An arginine on a loop, its charged tip beside a patch of nonpolar side chains, marks the site on this target, a nuclear transport factor 2 family protein from Alphaproteobacteria. The binder is a nanobody. Every structure and binding effect here is computed rather than measured.

The target sequence: MTAFAEIETLMQAYIENLHDGDISKTDQMFLPECDLCCANDDGSYIHMTLEKYKEVIGGRESPKSKGYPVYGHTISIDQSGPNTAFVKIDCAVQPRYFIDYLSLVRTGEGWKIAAKVYYVQRTED

The starting nanobody: QLQLVESGGGLVQAGGSMRLSCAASRNISNMITGWHRQAPGKQRELVAKIWEKYATYADSVKGRFTISRDNTKNTVYLQMNSLKVEDTAVYYCAASFFFYADEYWGQGTQVTVSS

Backbone model:
Amino acid sequence: MTAFAEIETLMQAYIENLHDGDISKTDQMFLPECDLCCANDDGSYIHMTLEKYKEVIGGRESPKSKGYPVYGHTISIDQSGPNTAFVKIDCAVQPRYFIDYLSLVRTGEGWKIAAKVYYVQRTED
Amino acid sequence: QLQLVESGGGLVQAGGSMRLSCAASRNISNMITGWHRQAPGKQRELVAKIWEKYATYADSVKGRFTISRDNTKNTVYLQMNSLKVEDTAVYYCAASFFFYADEYWGQGTQVTVSS
């Protein structure tokens, strides 16, 4: 399986887990050292560790529980060498829609998300 | 289910100070929290938001208002100094998750600044 095929498989699982909200799958996809951040258009800034991100996931209703469809696709994959990639994703935790920028590394345990920067596109109901 | 209850509003003279409180019915440490206001005949506007140590303010209140949060008390505060007649509004507490699955609002507290 090529590195792009492995990355695409991870990104599909990522998109599906935004829908499902399964914290154990989150642990499997992310490096424990991962940071997440967003600078909203109103100037507010949000930073999370992976542990805080899992608290956020656990504290909300998932899109699956609300009856939303799975939504998302990979826009681009940019790979340098065998173990480093950057991915742009159009995705959702409905009713919110996002552009996610994911920095990926390949470890002995496979491809992992090392950093997430995201943009809140809109809320649709 | 999250309930937000504002308190501390009332009448104050221009140039004065007032502190608003917003008590949450459960832990809010995993939410972005803030204050909005709506003056008569105007649209509701953001006043301030806070996430952990990061606070954001509307330009009209920068340097006069300070938002803070005490997670042990599940309470969000707005310290308002150097109040102006233009600050007269109903002030609403709000909370939301980063992914905005839900957004929660209090019922509001009236602040009236007299000249």

Numbering runs sequentially along each chain, without an antibody scheme, making that arginine R60. Each trial alters the parent sequence, the best design so far, within its binding loops, CDR1 to CDR3.

What comes of F to V at position 98, where the CDR3 ring rests on the target's I46, M48 and V56? The variant is predicted to bind better and becomes the parent sequence. Valine keeps I46 and M48, while binder F99 gains the target's M48 and Y118, and binder D102 pairs with R60. The smaller side chain probably lets the loop settle.

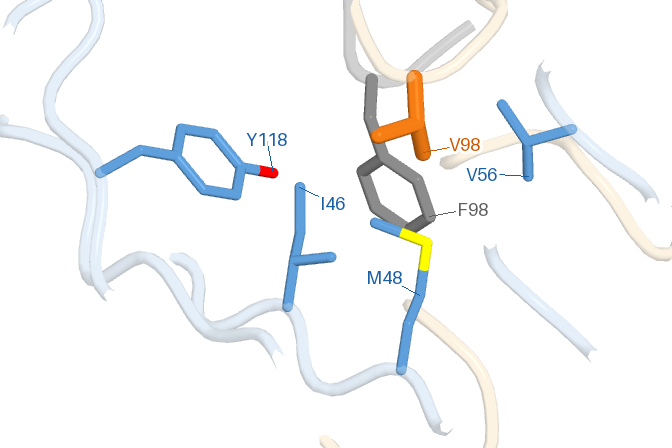
F to V at position 98, with the old side chain gray, the new orange, and target I46, M48, V56 and Y118 blue. Each close-up shows one of several predicted models, with close polar atoms joined by dashes; the description keeps to bonds found in a majority of the models.

Binder N30 in CDR1 hydrogen-bonds to target K52 and touches V56, while binder Y54 in CDR2 lies against target Y45 and H47. What about N to K at position 30 with Y to T at position 54? This is predicted to weaken binding greatly and is dropped. No reliable pose emerges, so repulsion between lysines and lost aromatic packing are only guesses.

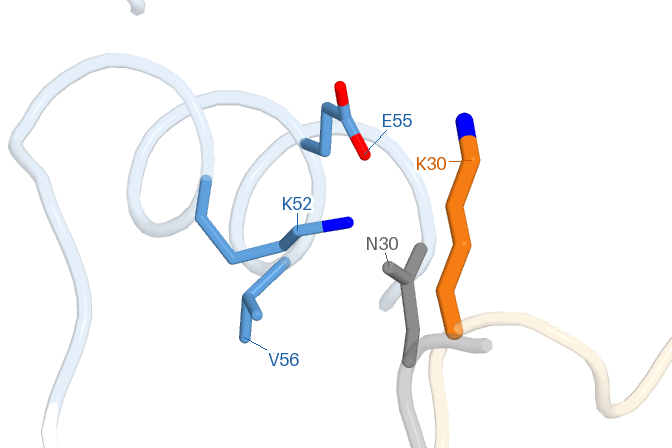
N to K at position 30, near target K52, E55 and V56.

Binder F99 in CDR3 sits among the target's M48, Y53, V56, F98 and Y118. How does F to E at position 99 fare alongside Y to W at position 54, beside target Y45 and H47? The pair is predicted to bind worse. Glutamate forms salt bridges with target R60 and K116, which may not repay the lost nonpolar packing, and tryptophan keeps only Y45.

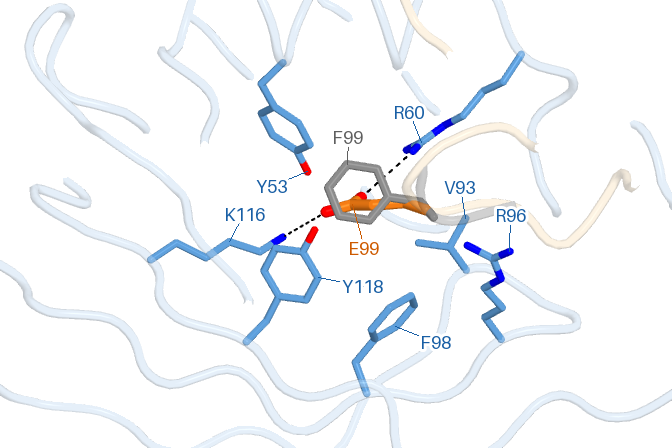
F to E at position 99, near target Y53, R60, F98 and K116.

What does N to P at position 30 do, given the asparagine's contacts with target K52 and V56? It is predicted to weaken binding. Proline still touches V56 but cannot hydrogen-bond to K52, and it restricts the backbone. Either could outweigh the new bonds from binder S29 to target K52 and E55.

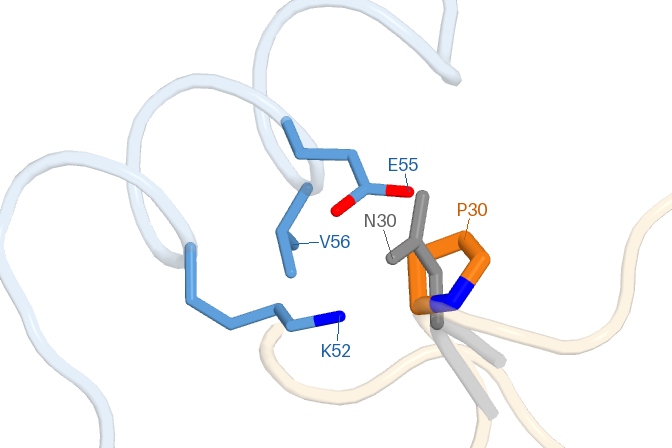
N to P at position 30, beside target K52, E55 and V56.

Next to F99 and its nonpolar patch, binder Y100 leans on target R60 and V93, its backbone bonding to R96. What follows F to H at position 99 with Y to F at position 100? The variant is predicted to bind worse. Histidine hydrogen-bonds to target Y118 but gives up M48, Y53 and V56, while F100 keeps only the backbone bond. A polar ring may suit this patch poorly.

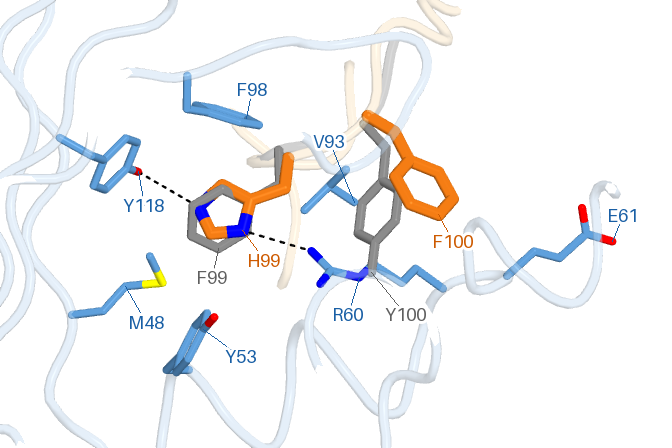
F to H at position 99 and Y to F at position 100, near target Y53, R60 and Y118.

In CDR3, S96 has no lasting partner and F97 touches target R60. What about S to E at position 96 with F to Y at position 97? Together they are predicted to strengthen binding, and both are kept. Glutamate forms a salt bridge with target R96, while tyrosine stays on R60. The charge pairing is a plausible cause, though neither mutation is tested alone.

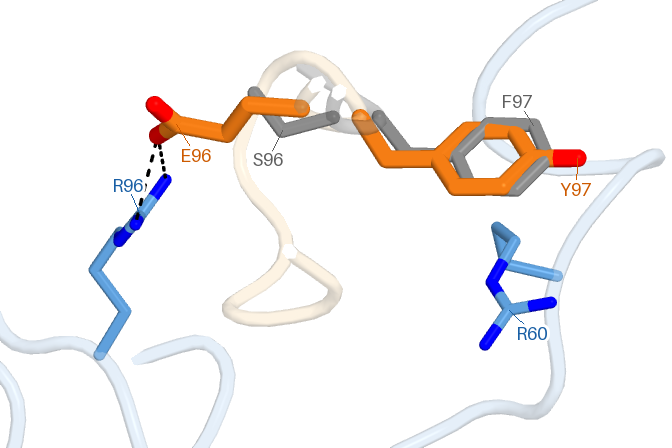
S to E at position 96 and F to Y at position 97, with target R60 and R96.

And Y to F at position 100 alone, where the tyrosine meets target R60, V93 and R96? Predicted binding is about the same, so tyrosine stays. Phenylalanine retains those partners and adds target V56 and I57, suggesting that the hydroxyl is dispensable.

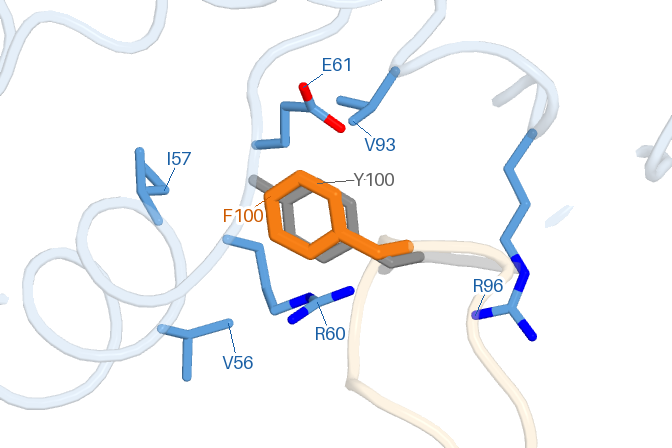
Y to F at position 100, among target V56, I57, R60 and V93.

What happens with M to Y at position 31, a CDR1 residue without a persistent target contact? The design is predicted to bind better and becomes the parent sequence. Tyrosine hydrogen-bonds to target R60, probably because its long, rigid ring holds a hydroxyl within reach, though nearby packing also shifts.

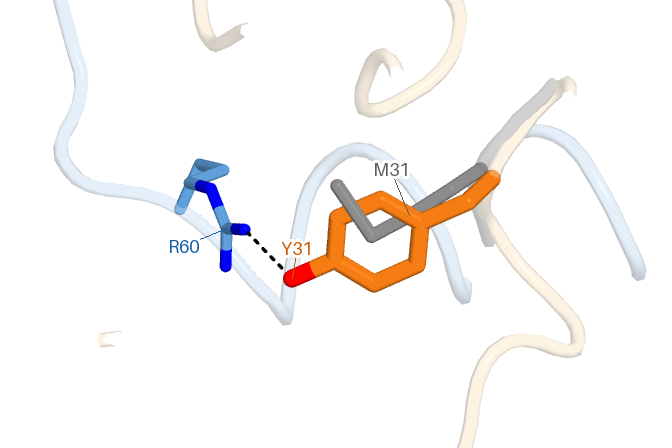
M to Y at position 31, with target R60.

Binder N30 now bonds to target K52 and touches E55 and V56, and binder Y54 still covers target Y45 and H47. How do N to L at position 30 and Y to L at position 54 compare? They are predicted to weaken binding. L30 touches all three partners without the hydrogen bond, and L54 loses H47. Either loss could be responsible.

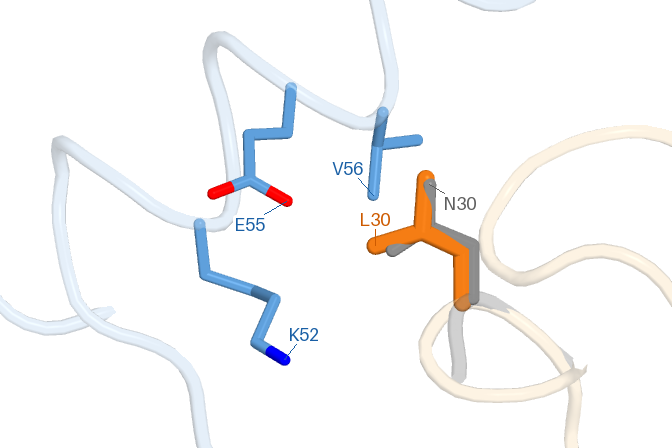
N to L at position 30, against target K52, E55 and V56.

Binder F99 now contacts target Y53, V93, F98 and Y118, and binder Y100 contacts target V56, I57, R60, V93 and R96. What of F to L at position 99 with Y to F at position 100? This pair is predicted to bind better, and both enter the parent sequence. Leucine trades V93 for target M48 and V56, while F100 keeps the tyrosine's contacts. Leucine may fit the patch more closely, though the neutral result for F100 alone comes from an earlier background.

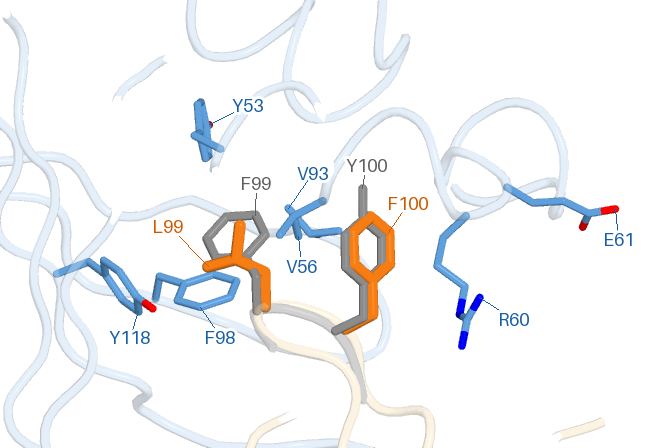
F to L at position 99 and Y to F at position 100, near target Y53, V56, R60 and Y118.

What does Y to F at position 31 do, where tyrosine hydrogen-bonds to target R60? Predicted binding hardly changes, and tyrosine remains. Phenylalanine only grazes R60, so the hydrogen bond seems not to explain tyrosine's advantage over methionine after all. The ring itself may matter, but the contacts do not show how.

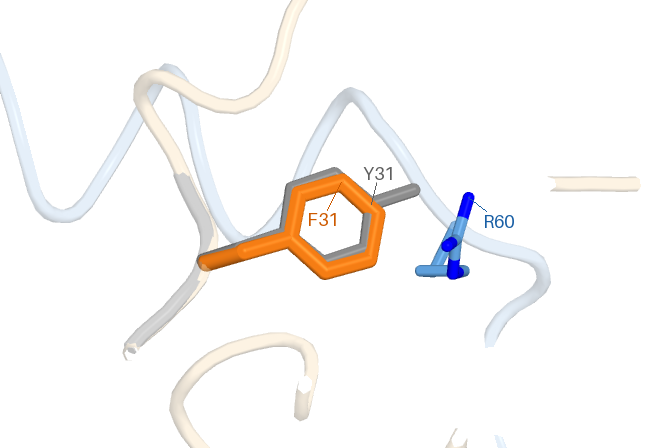
Y to F at position 31, beside target R60.

Binder K49 in CDR2 pairs with target D42 and touches S44, and binder A101 in CDR3 touches target P95. What follows K to G at position 49 with A to I at position 101? The result is predicted to bind worse. Isoleucine adds target T123, but glycine holds nothing, making the lost salt bridge a likely, unisolated cause.

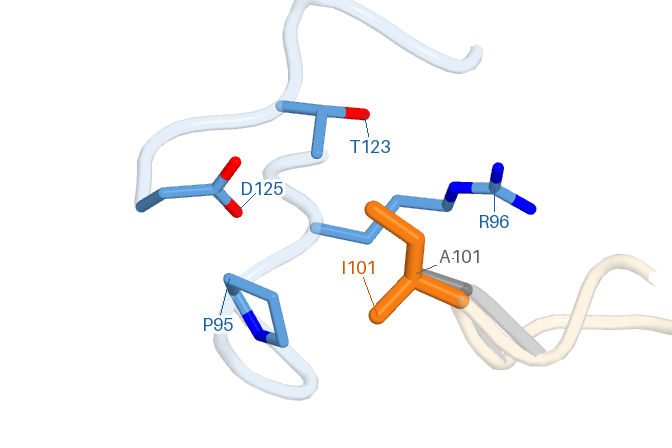
A to I at position 101, near target P95, R96 and T123.

Binder Y97 lies along target V56, G59 and R60, bonding to the V56 backbone, while binder Y104, also in CDR3, just brushes R60. How about Y to G at position 97 with Y to L at position 104? These mutations are predicted to weaken binding sharply. Glycine makes only a backbone bond to target R96, and leucine finds no stable partner. Losing the ring at 97 probably removes packing and loosens the loop.

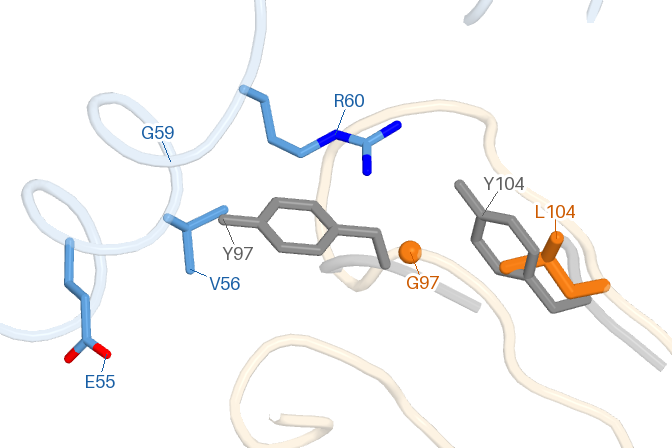
Y to G at position 97 and Y to L at position 104, near target V56, G59 and R60.

What about T to H at position 56, where the CDR2 threonine touches target G43 and S44 and bonds to the G43 backbone? The variant is predicted to bind about equally well and is not kept. Histidine touches the same pair and bonds to the backbone of target D42 instead, apparently an even exchange.

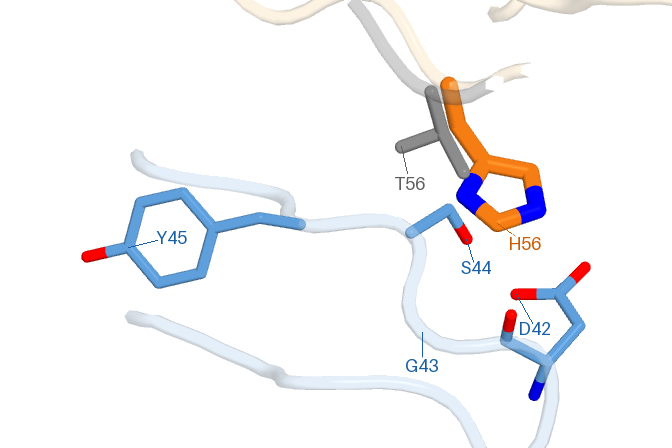
T to H at position 56, by target D42, G43 and S44.

With binder Y31 bonded to target R60 and binder L99 in the nonpolar patch, what do Y to Q at position 31 and L to W at position 99 bring? They are predicted to weaken binding. Glutamine lets go of R60, and tryptophan exchanges target M48 and V56 for V93 and K116. It may be too bulky, though the missing ring at 31 could also contribute.

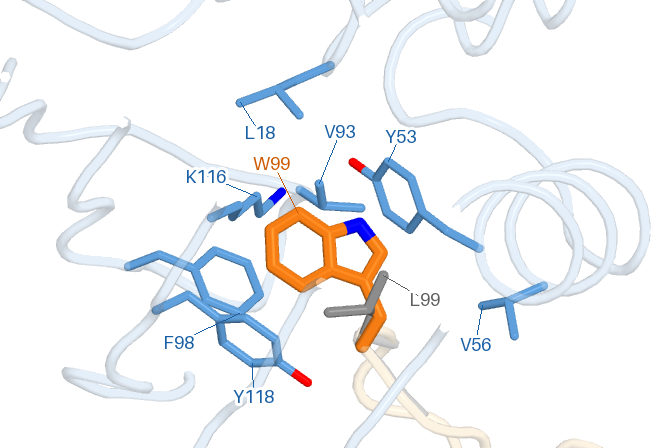
L to W at position 99, among target Y53, V93, F98 and K116.

Binder V98 rests on target I46 and M48, next to the patch that L99 fills. How does V to I at position 98 fare with L to K at position 99? The design is predicted to bind far worse, and its placement is too uncertain to read contacts from. Burying a charge is the likelier culprit, in keeping with the glutamate trial.

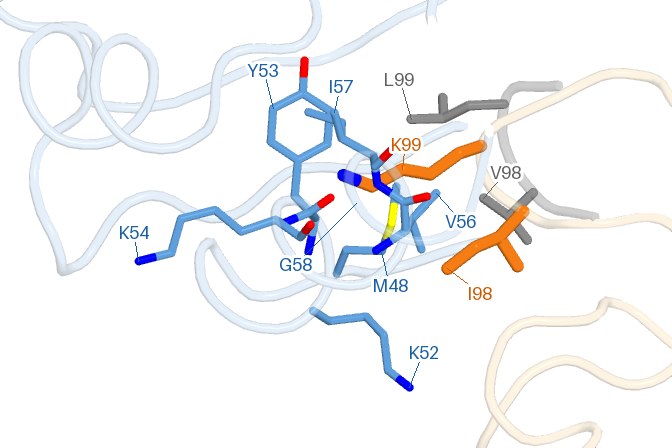
V to I at position 98 and L to K at position 99, overlaid on the earlier design's pose near target M48, Y53 and V56.

What comes of Y to F at position 104, where tyrosine only skims target R60? Predicted binding is essentially unchanged, and the parent sequence stands. Phenylalanine makes no lasting contact, which suggests a peripheral position.

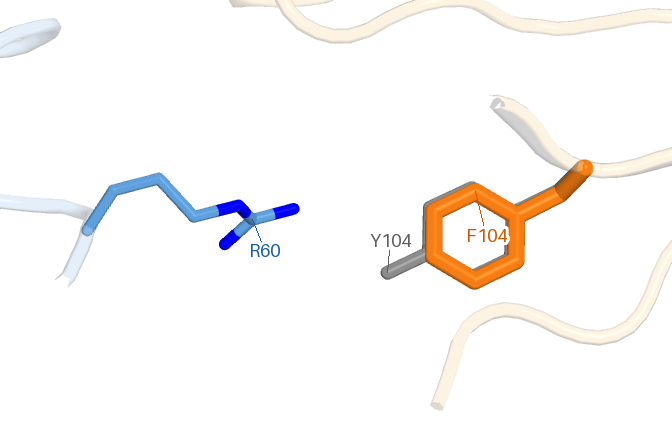
Y to F at position 104, with target R60.

The best design overall carries Y31, E96, Y97, V98, L99 and F100, and is predicted to bind far better than the start, with a confidently modelled interface.

Its sequence: QLQLVESGGGLVQAGGSMRLSCAASRNISNYITGWHRQAPGKQRELVAKIWEKYATYADSVKGRFTISRDNTKNTVYLQMNSLKVEDTAVYYCAAEYVLFADEYWGQGTQVTVSS

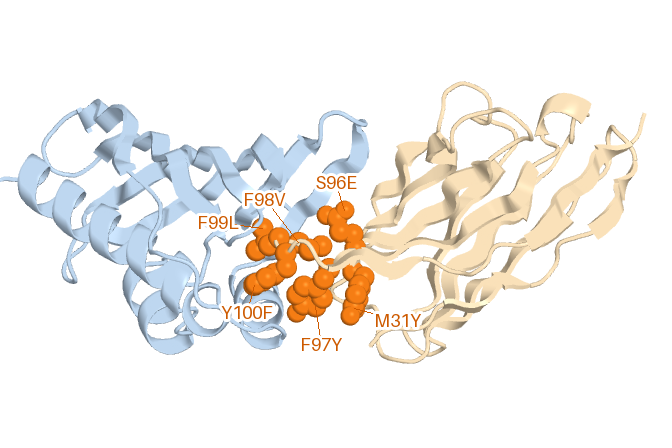
The final complex, target pale blue and binder pale orange, with side chains that differ from the start as orange spheres.

So what does this target want from a binder? The predictions favor a CDR3 that covers its nonpolar patch with well-sized side chains: valine at 98, leucine at 99 and an aromatic ring at 100. Around that core they favor rings at 31 and 97 near target R60, and glutamate at 96 opposite target R96. They also support keeping N30 for its hydrogen bond to target K52 and, on the evidence of paired mutations only, K49 opposite target D42 and Y54 against target Y45 and H47. Positions 56 and 104 each tolerate the single change tried. The predictions count against charged, polar or oversized residues at 99, proline at 30, and variants that put glycine where a side chain holds the target.